# Substitutions in a nanobody against a Chamaesiphon CVNH domain protein

This site asks a binder to handle several kinds of chemistry at once. Its strands present hydrophobic side chains among polar and charged ones, along with backbone groups that need hydrogen-bond partners, and nearby loops add proline and lysine. The target is a CVNH domain protein from Chamaesiphon, and the binder is a nanobody. All structures and binding effects here are computed, not measured, and may be mistaken.

Target sequence: MKFNWLVIGILTIALGTVDRPSLAIDNDLNGDGFRLPSGNIACYLSNNKDLRCDIRSGLNPKPKSPCELDWTGISLDRHKPAQPSCAGDTIFGSYPVLNYGSTWKRAGLKCTARTTGLTCINPRQHGFFLNRTRWQVF

Starting nanobody: QVQLVESGGGLVQPRGSLRLSCAASGFTFSEYFMSWYRQAPGKEREMVSTIGFGGDPINYSDSVKGRFTISRDNAKNTVYLHMNSLKPEDTAVYYCNALYGDGFPWGQGTQVTVSS

Co-folded model of the target and the binder:
Amino acid sequence: MKFNWLVIGILTIALGTVDRPSLAIDNDLNGDGFRLPSGNIACYLSNNKDLRCDIRSGLNPKPKSPCELDWTGISLDRHKPAQPSCAGDTIFGSYPVLNYGSTWKRAGLKCTARTTGLTCINPRQHGFFLNRTRWQVF
Amino acid sequence: QVQLVESGGGLVQPRGSLRLSCAASGFTFSEYFMSWYRQAPGKEREMVSTIGFGGDPINYSDSVKGRFTISRDNAKNTVYLHMNSLKPEDTAVYYCNALYGDGFPWGQGTQVTVSS
């Protein structure tokens, strides 16, 4: 009985678990959109140049400028400094997850997800950092 | 209250070097990206370089890439800009900031003048 149990049980379990690496291992995403693992932040690239990142928890602190709609997040194109987005719609949807430690790259834009937040940079080295409690443009 | 105090500017010959410092207080420095900016007379303030929490990521504007080095010391709440191969077009008042939300108050800056 020892030989039969060893062959069947171990082989099935080992193949199922060992052959499937974690989704998070150093993958670069290069589609048009992504979301962070908690679902609080999602980004979408339109027209192969304009990145918009929305945050469900809102911009903290709220920008001082007036916004008749909502401060949805931060936008970045390939050339200009990042700016807060005032919009009445959302870009949240079904996007691949950008896991922590991973990078999304497209159209010269680069975004890196970390547990501390999202950082995105354009070819002119302008960019932003975004999380629940702060945002910074640079 | 947030304070940002820039220092280390001066008059320097072309191809010379300077090291700027920015002493920060009134916020948890180690949790913020820090940036250097500069403003020449009659021009808008422009980004020079940015450094993340633990020393990465680091970014430079094209005009200074390869000549300037940004660094930080979180134990001293200080960000630095090491400027090499200085050119007359680097003449400006240099400022540091974290640009949190609509931005922190700007300091007085430090004047860098590269003789022609």

Numbering runs sequentially along each chain, without an antibody scheme. At the start, the binder's CDR1 places F33 against target T119, F129 and F138, while its E31 forms a salt bridge with target R134. CDR2 touches target I121, F129 and F138, and CDR3 follows target W135 to V137 and reaches the loop from P61 to K64. Each round substitutes binder residues in the reference, the best design so far, and is compared with it.

## Round 1: G54D and L99S

With G54D in CDR2 and L99S in CDR3, computed binding goes up sharply. Position 54 has no lasting target contact in either form. L99 rests against target V137, which the smaller serine only grazes. Binder Y100 moves from target P61 and R134 to P81 and H126, binder G101 loses its backbone bond to target W135, and framework M47 reaches target F138. These mixed shifts do not explain the gain or assign it to either substitution. Both enter the reference.

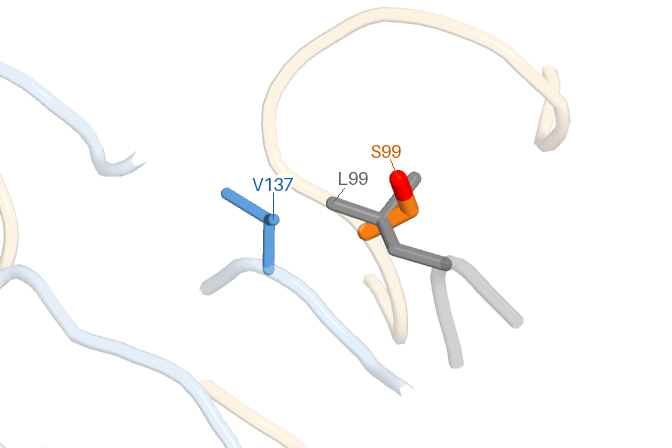
L99S beside target V137, with the old side chain gray, the new one orange and target residues blue. These views use one predicted model apiece and draw its polar contacts as dashes; the text goes by what most predictions agree on, which may be fewer bonds.

## Round 2: P57F

P57F in CDR2 sends computed binding up. Proline only skims target T119, whereas phenylalanine lies against T119, I121 and F138. The larger ring probably helps by covering this mostly nonpolar patch. Binder N59 trades its packing on target I121 for hydrogen bonds to target Q125, and binder D102 picks up target W135. F57 is carried forward.

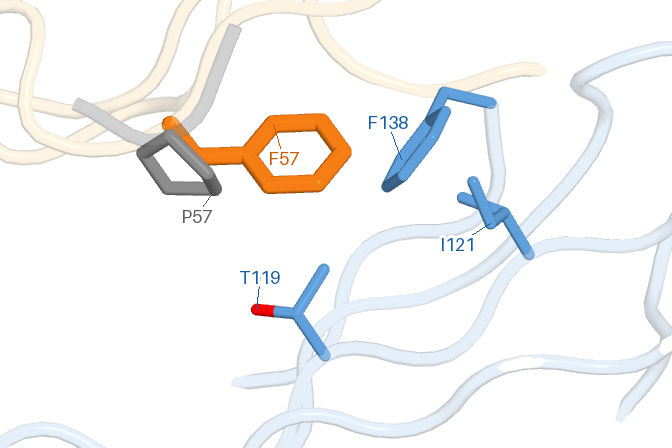
P57F with target T119, I121 and F138.

## Round 3: E31D and F53Y

Computed binding goes down with E31D in CDR1 and F53Y in CDR2. The shorter aspartate keeps the salt bridge and backbone bond to target R134. Tyrosine stays on target F129 but exchanges T116 for R134. Its hydroxyl may suit the phenylalanine's original spot poorly, though the effects are not separated. The reference stands.

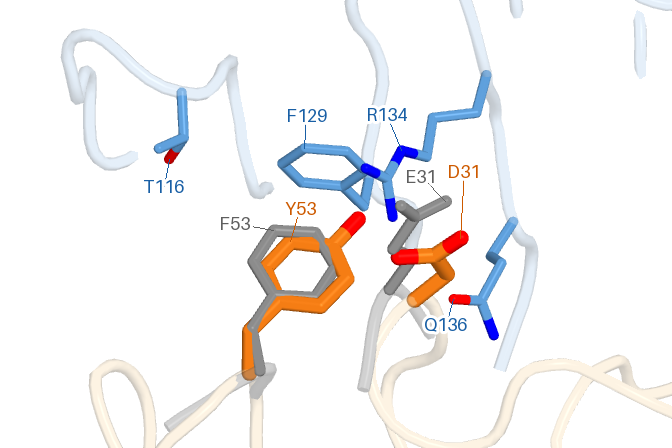
F53Y and E31D with target T116, F129, R134 and Q136.

## Round 4: F57L and A98S

Pairing F57L in CDR2 with A98S in CDR3 drives computed binding far down. In the reference, F57 covers target T119, I121 and F138, and the backbone of A98 bonds to target Q136. The variant cannot be placed reliably on the target, so there are no new contacts to explain the loss. Neither substitution is kept.

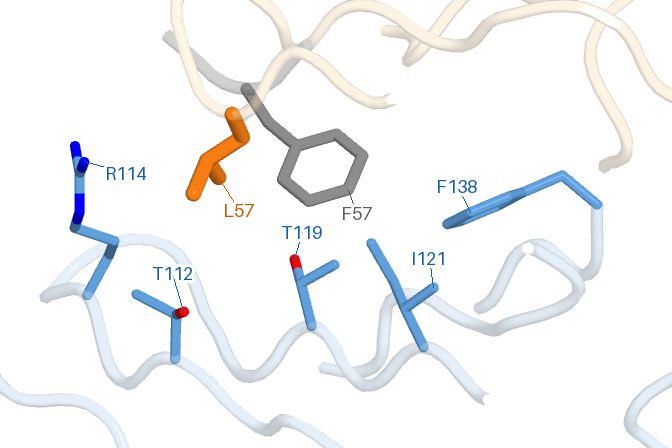
F57L with target T112, R114, T119, I121 and F138.

## Round 5: S35M and D56Q

S35M in CDR1 and D56Q in CDR2 bring computed binding down steeply. Methionine presses on target F138, which serine only brushes. D56 lightly touches target R114 and T116, and glutamine retains just the touch on R114. Meanwhile binder F57 leaves target I121 and F138, and binder N59 loses its bond to the target Q125 backbone. Methionine may crowd out the ring, or removing a negative charge near arginine may matter. Both are dropped.

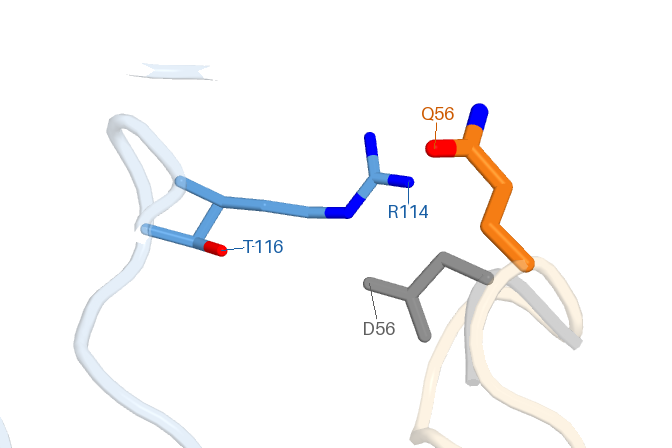
D56Q with target R114 and T116.

## Round 6: D54L, S99F and F104G

After D54L in CDR2 plus S99F and F104G in CDR3, computed binding holds about level. Positions 54 and 104 have no persistent target contact before or after, which may explain their tolerance. Phenylalanine at 99 gives up serine's faint contact with target W135, Q136 and V137, so its bulk adds no packing. The reference is unchanged.

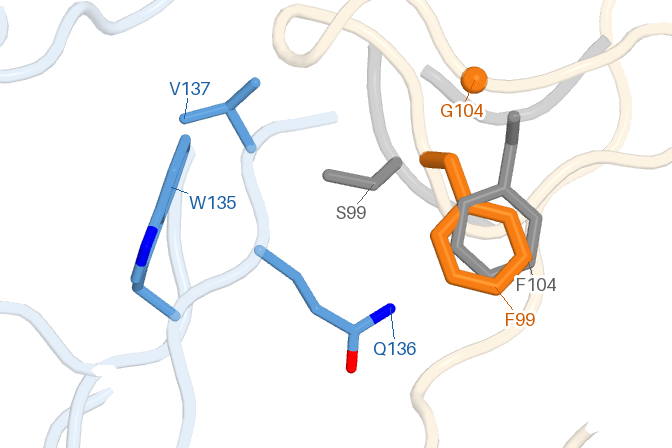
S99F and F104G with target W135, Q136 and V137.

## Round 7: F57L and A98Y

F57L, now with A98Y in CDR3, leaves computed binding about the same. Leucine moves from the ring's patch to target T112 and R114, while binder N59 leaves target Q125 for I121. Y98 keeps the bond to target Q136, which uses the binder's backbone. Leucine at 57 can therefore be accommodated, suggesting that round 4 reflects A98S or that particular combination. The reference stays.

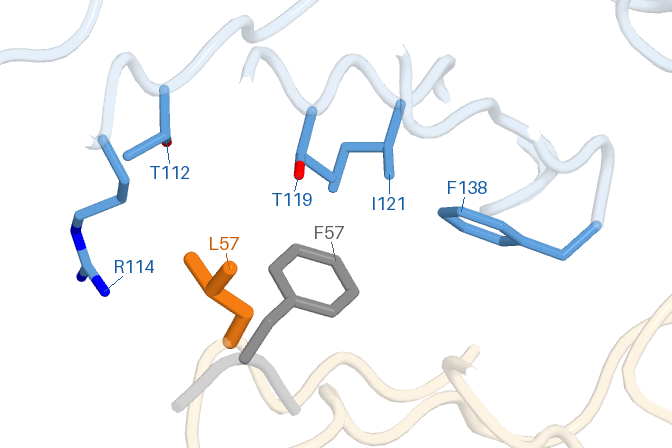
F57L with target T112, R114, T119, I121 and F138.

## Round 8: G55D and S99P

With G55D in CDR2 and S99P in CDR3, computed binding goes down. Position 55 remains without a regular target partner. Proline replaces serine's light contacts with packing on target V137 and a backbone bond to Q136, but binder A98 loses its own bond to Q136 and binder D102 leaves target W135. The rigid proline may disturb how CDR3 follows the strand. Neither is retained.

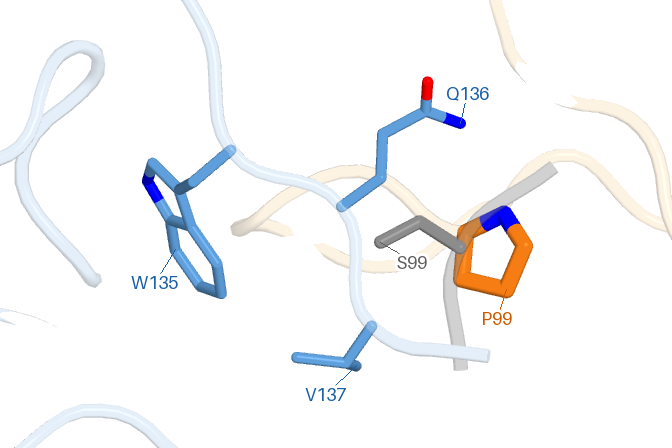
S99P with target W135, Q136 and V137.

## Round 9: Y32S and N59E

Y32S in CDR1 and N59E in CDR2 take computed binding down. Serine scarcely reaches target R134 and Q136, where tyrosine packs. Glutamate exchanges asparagine's hydrogen bonds to target Q125 for a salt bridge with K110 and packing on I121, which binder F57 vacates. The new charge pair apparently cannot offset the losses. The reference stands.

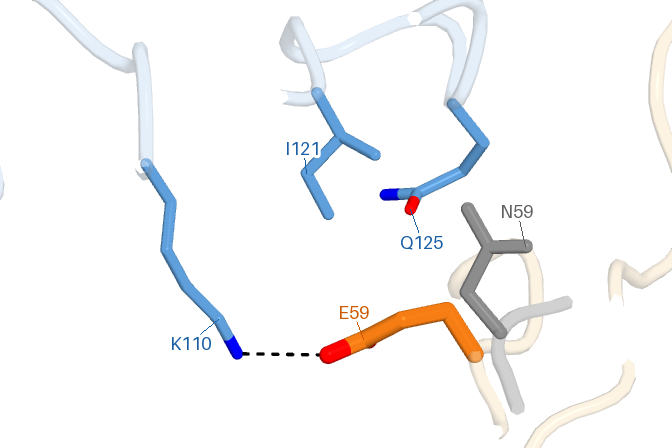
N59E with target K110, I121 and Q125.

## Round 10: Y32L, G55D and S99N

Computed binding goes up with Y32L in CDR1, G55D in CDR2 and S99N in CDR3. Leucine keeps tyrosine's packing on target Q136 but releases R134. D55 again finds no lasting partner. Asparagine turns serine's faint contact into a hydrogen bond to the backbone of target V137, and binder D102 gains target P63. An amide suits an exposed strand backbone, a plausible but unisolated source of the gain. All three join the reference.

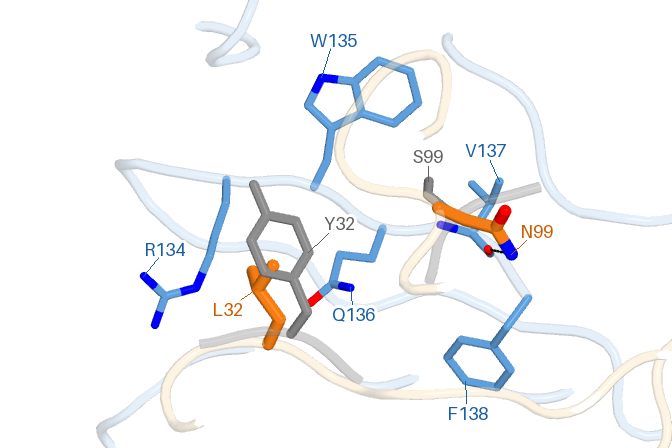
S99N and Y32L with target R134, W135, Q136, V137 and F138.

## Round 11: N99K, Y100N and D102S

The CDR3 substitutions N99K, Y100N and D102S push computed binding far down. Lysine still bonds to target V137, now backbone to backbone, and packs against it. In the current reference, Y100 is back on target P61 and R134; asparagine instead only grazes W135 and Q136. Serine loses D102's packing on target P63 and bond to the K64 backbone, and binder G101 loses its restored bond to target W135. CDR3 seems to lose its grip broadly, and the set is discarded.

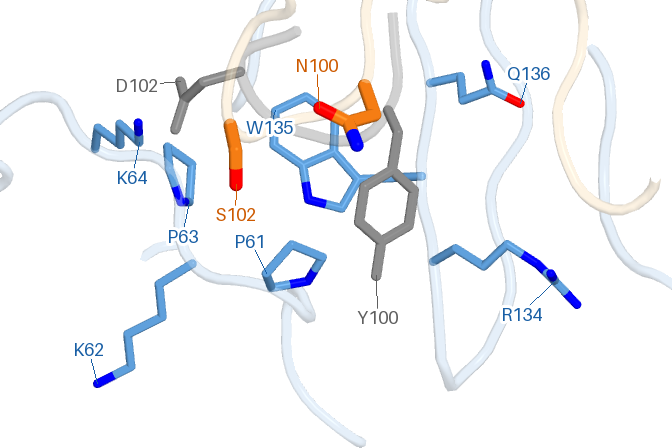
D102S and Y100N with target P61, K62, P63, K64, R134, W135 and Q136.

## Round 12: F33R

F33R alone, in CDR1, sends computed binding down sharply. Arginine preserves the backbone bond to target Q136 and packing on T119 and F129, even adding a hydrogen bond to T119, but it loses F138. A charged group is probably a poor replacement for a ring between the target's phenylalanines. F33 stays.

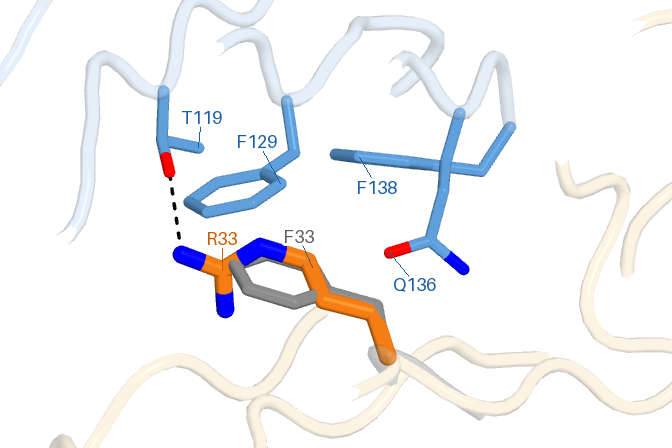
F33R with target T119, F129, Q136 and F138.

## Round 13: F53M

Computed binding is essentially unchanged by F53M in CDR2. Methionine rests on target T116 and F129 just as phenylalanine does, suggesting that nonpolar bulk matters here more than aromaticity. The reference keeps F53.

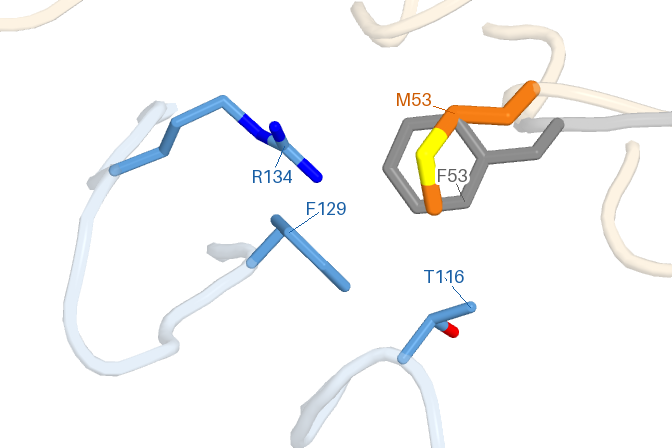
F53M with target T116, F129 and R134.

## Round 14: G101S

With G101S in CDR3, computed binding goes down. Glycine pairs its backbone with that of target W135, whereas serine only brushes P61 and W135. The bond may require a close approach or a backbone shape that even a small side chain hinders. G101 stays.

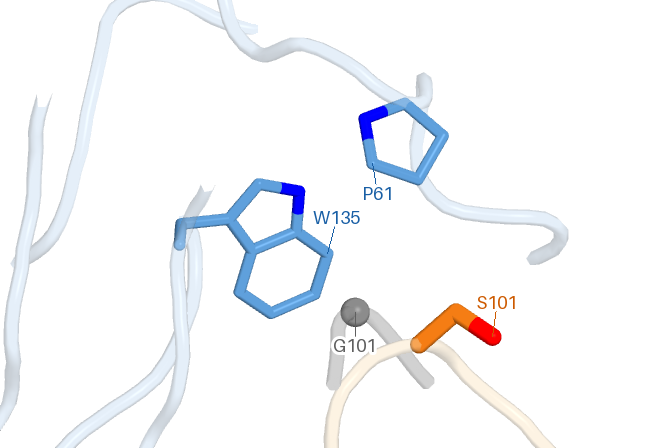
G101S with target P61 and W135.

## Round 15: F33T and N59D

F33T in CDR1 and N59D in CDR2 take computed binding far down. No trustworthy placement emerges, so the fate of F33's packing and N59's bond to the target Q125 backbone is unknown. Threonine is much smaller than the ring, and aspartate lacks asparagine's hydrogen-bond donor, so either could contribute. Both are dropped.

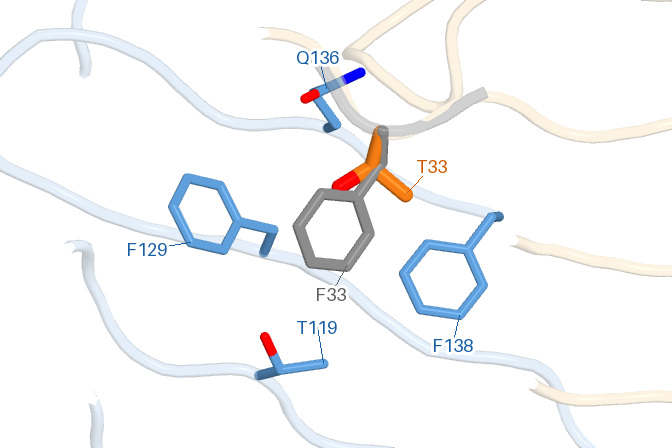
F33T, with the variant laid onto the earlier design's pose, beside target T119, F129, Q136 and F138.

## Round 16: A98I and Y100T

Computed binding goes down when CDR3 takes A98I and Y100T. I98 keeps the backbone bond to target Q136, and binder N99 gains contact with target V137. Threonine, however, leaves target P61 and R134 and only skims W135 and Q136. As in round 11, a small polar residue seems unable to replace tyrosine's broad face. The reference stands.

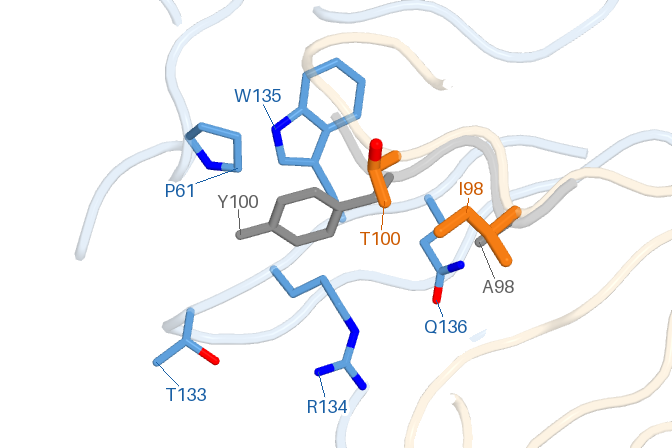
Y100T and A98I with target P61, T133, R134, W135 and Q136.

## Round 17: N99I and D102Y

N99I and D102Y in CDR3 bring computed binding down steeply. Isoleucine packs on target V137 but cannot make asparagine's hydrogen bond. Tyrosine touches target K64 but loses P63 and the bond to the K64 backbone. Added bulk apparently does not replace these polar links, though their shares are unresolved. Neither is kept.

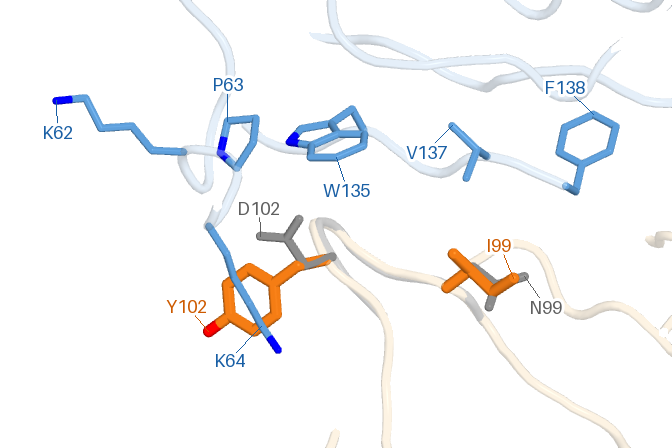
D102Y and N99I with target K62, P63, K64, W135, V137 and F138.

## What the predictions favor

The best design is the round 10 reference, carrying Y32L, G54D, G55D, P57F and L99N relative to the start. Its computed binding is far higher, and its interface is confidently predicted.

Final nanobody: QVQLVESGGGLVQPRGSLRLSCAASGFTFSELFMSWYRQAPGKEREMVSTIGFDDDFINYSDSVKGRFTISRDNAKNTVYLHMNSLKPEDTAVYYCNANYGDGFPWGQGTQVTVSS

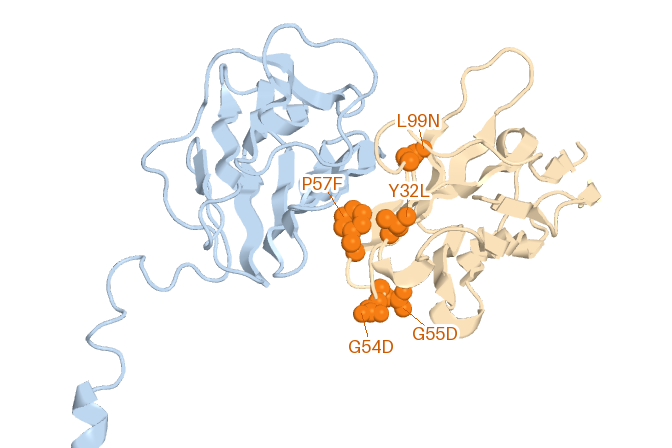
The final complex, with the target pale blue, the binder pale orange and side chains that differ from the start as orange spheres.

The predictions favor nonpolar cover over target T119, I121, F129 and F138. Phenylalanine at binder 33 appears central, phenylalanine at 57 outdoes proline, and either phenylalanine or methionine serves at 53. Around this patch, the best design keeps binder E31 paired with target R134, L32 on target Q136 and N59 bonded to the target Q125 backbone.

Along target W135 to V137, the predictions favor hydrogen bonds from the backbones of binder A98 and G101 and from N99. Beyond these, they favor a broad aromatic at binder 100 against target P61 and R134, and aspartate at 102 beside target K64, although the evidence for 99, 100 and 102 comes only from combined substitutions.

The clearest changes to avoid are arginine at binder 33 and serine in place of G101. Shrinking Y100, replacing D102 and crowding F57 also accompany predicted losses, and a new salt bridge or hydrogen bond is no assurance of a gain when existing packing is given up.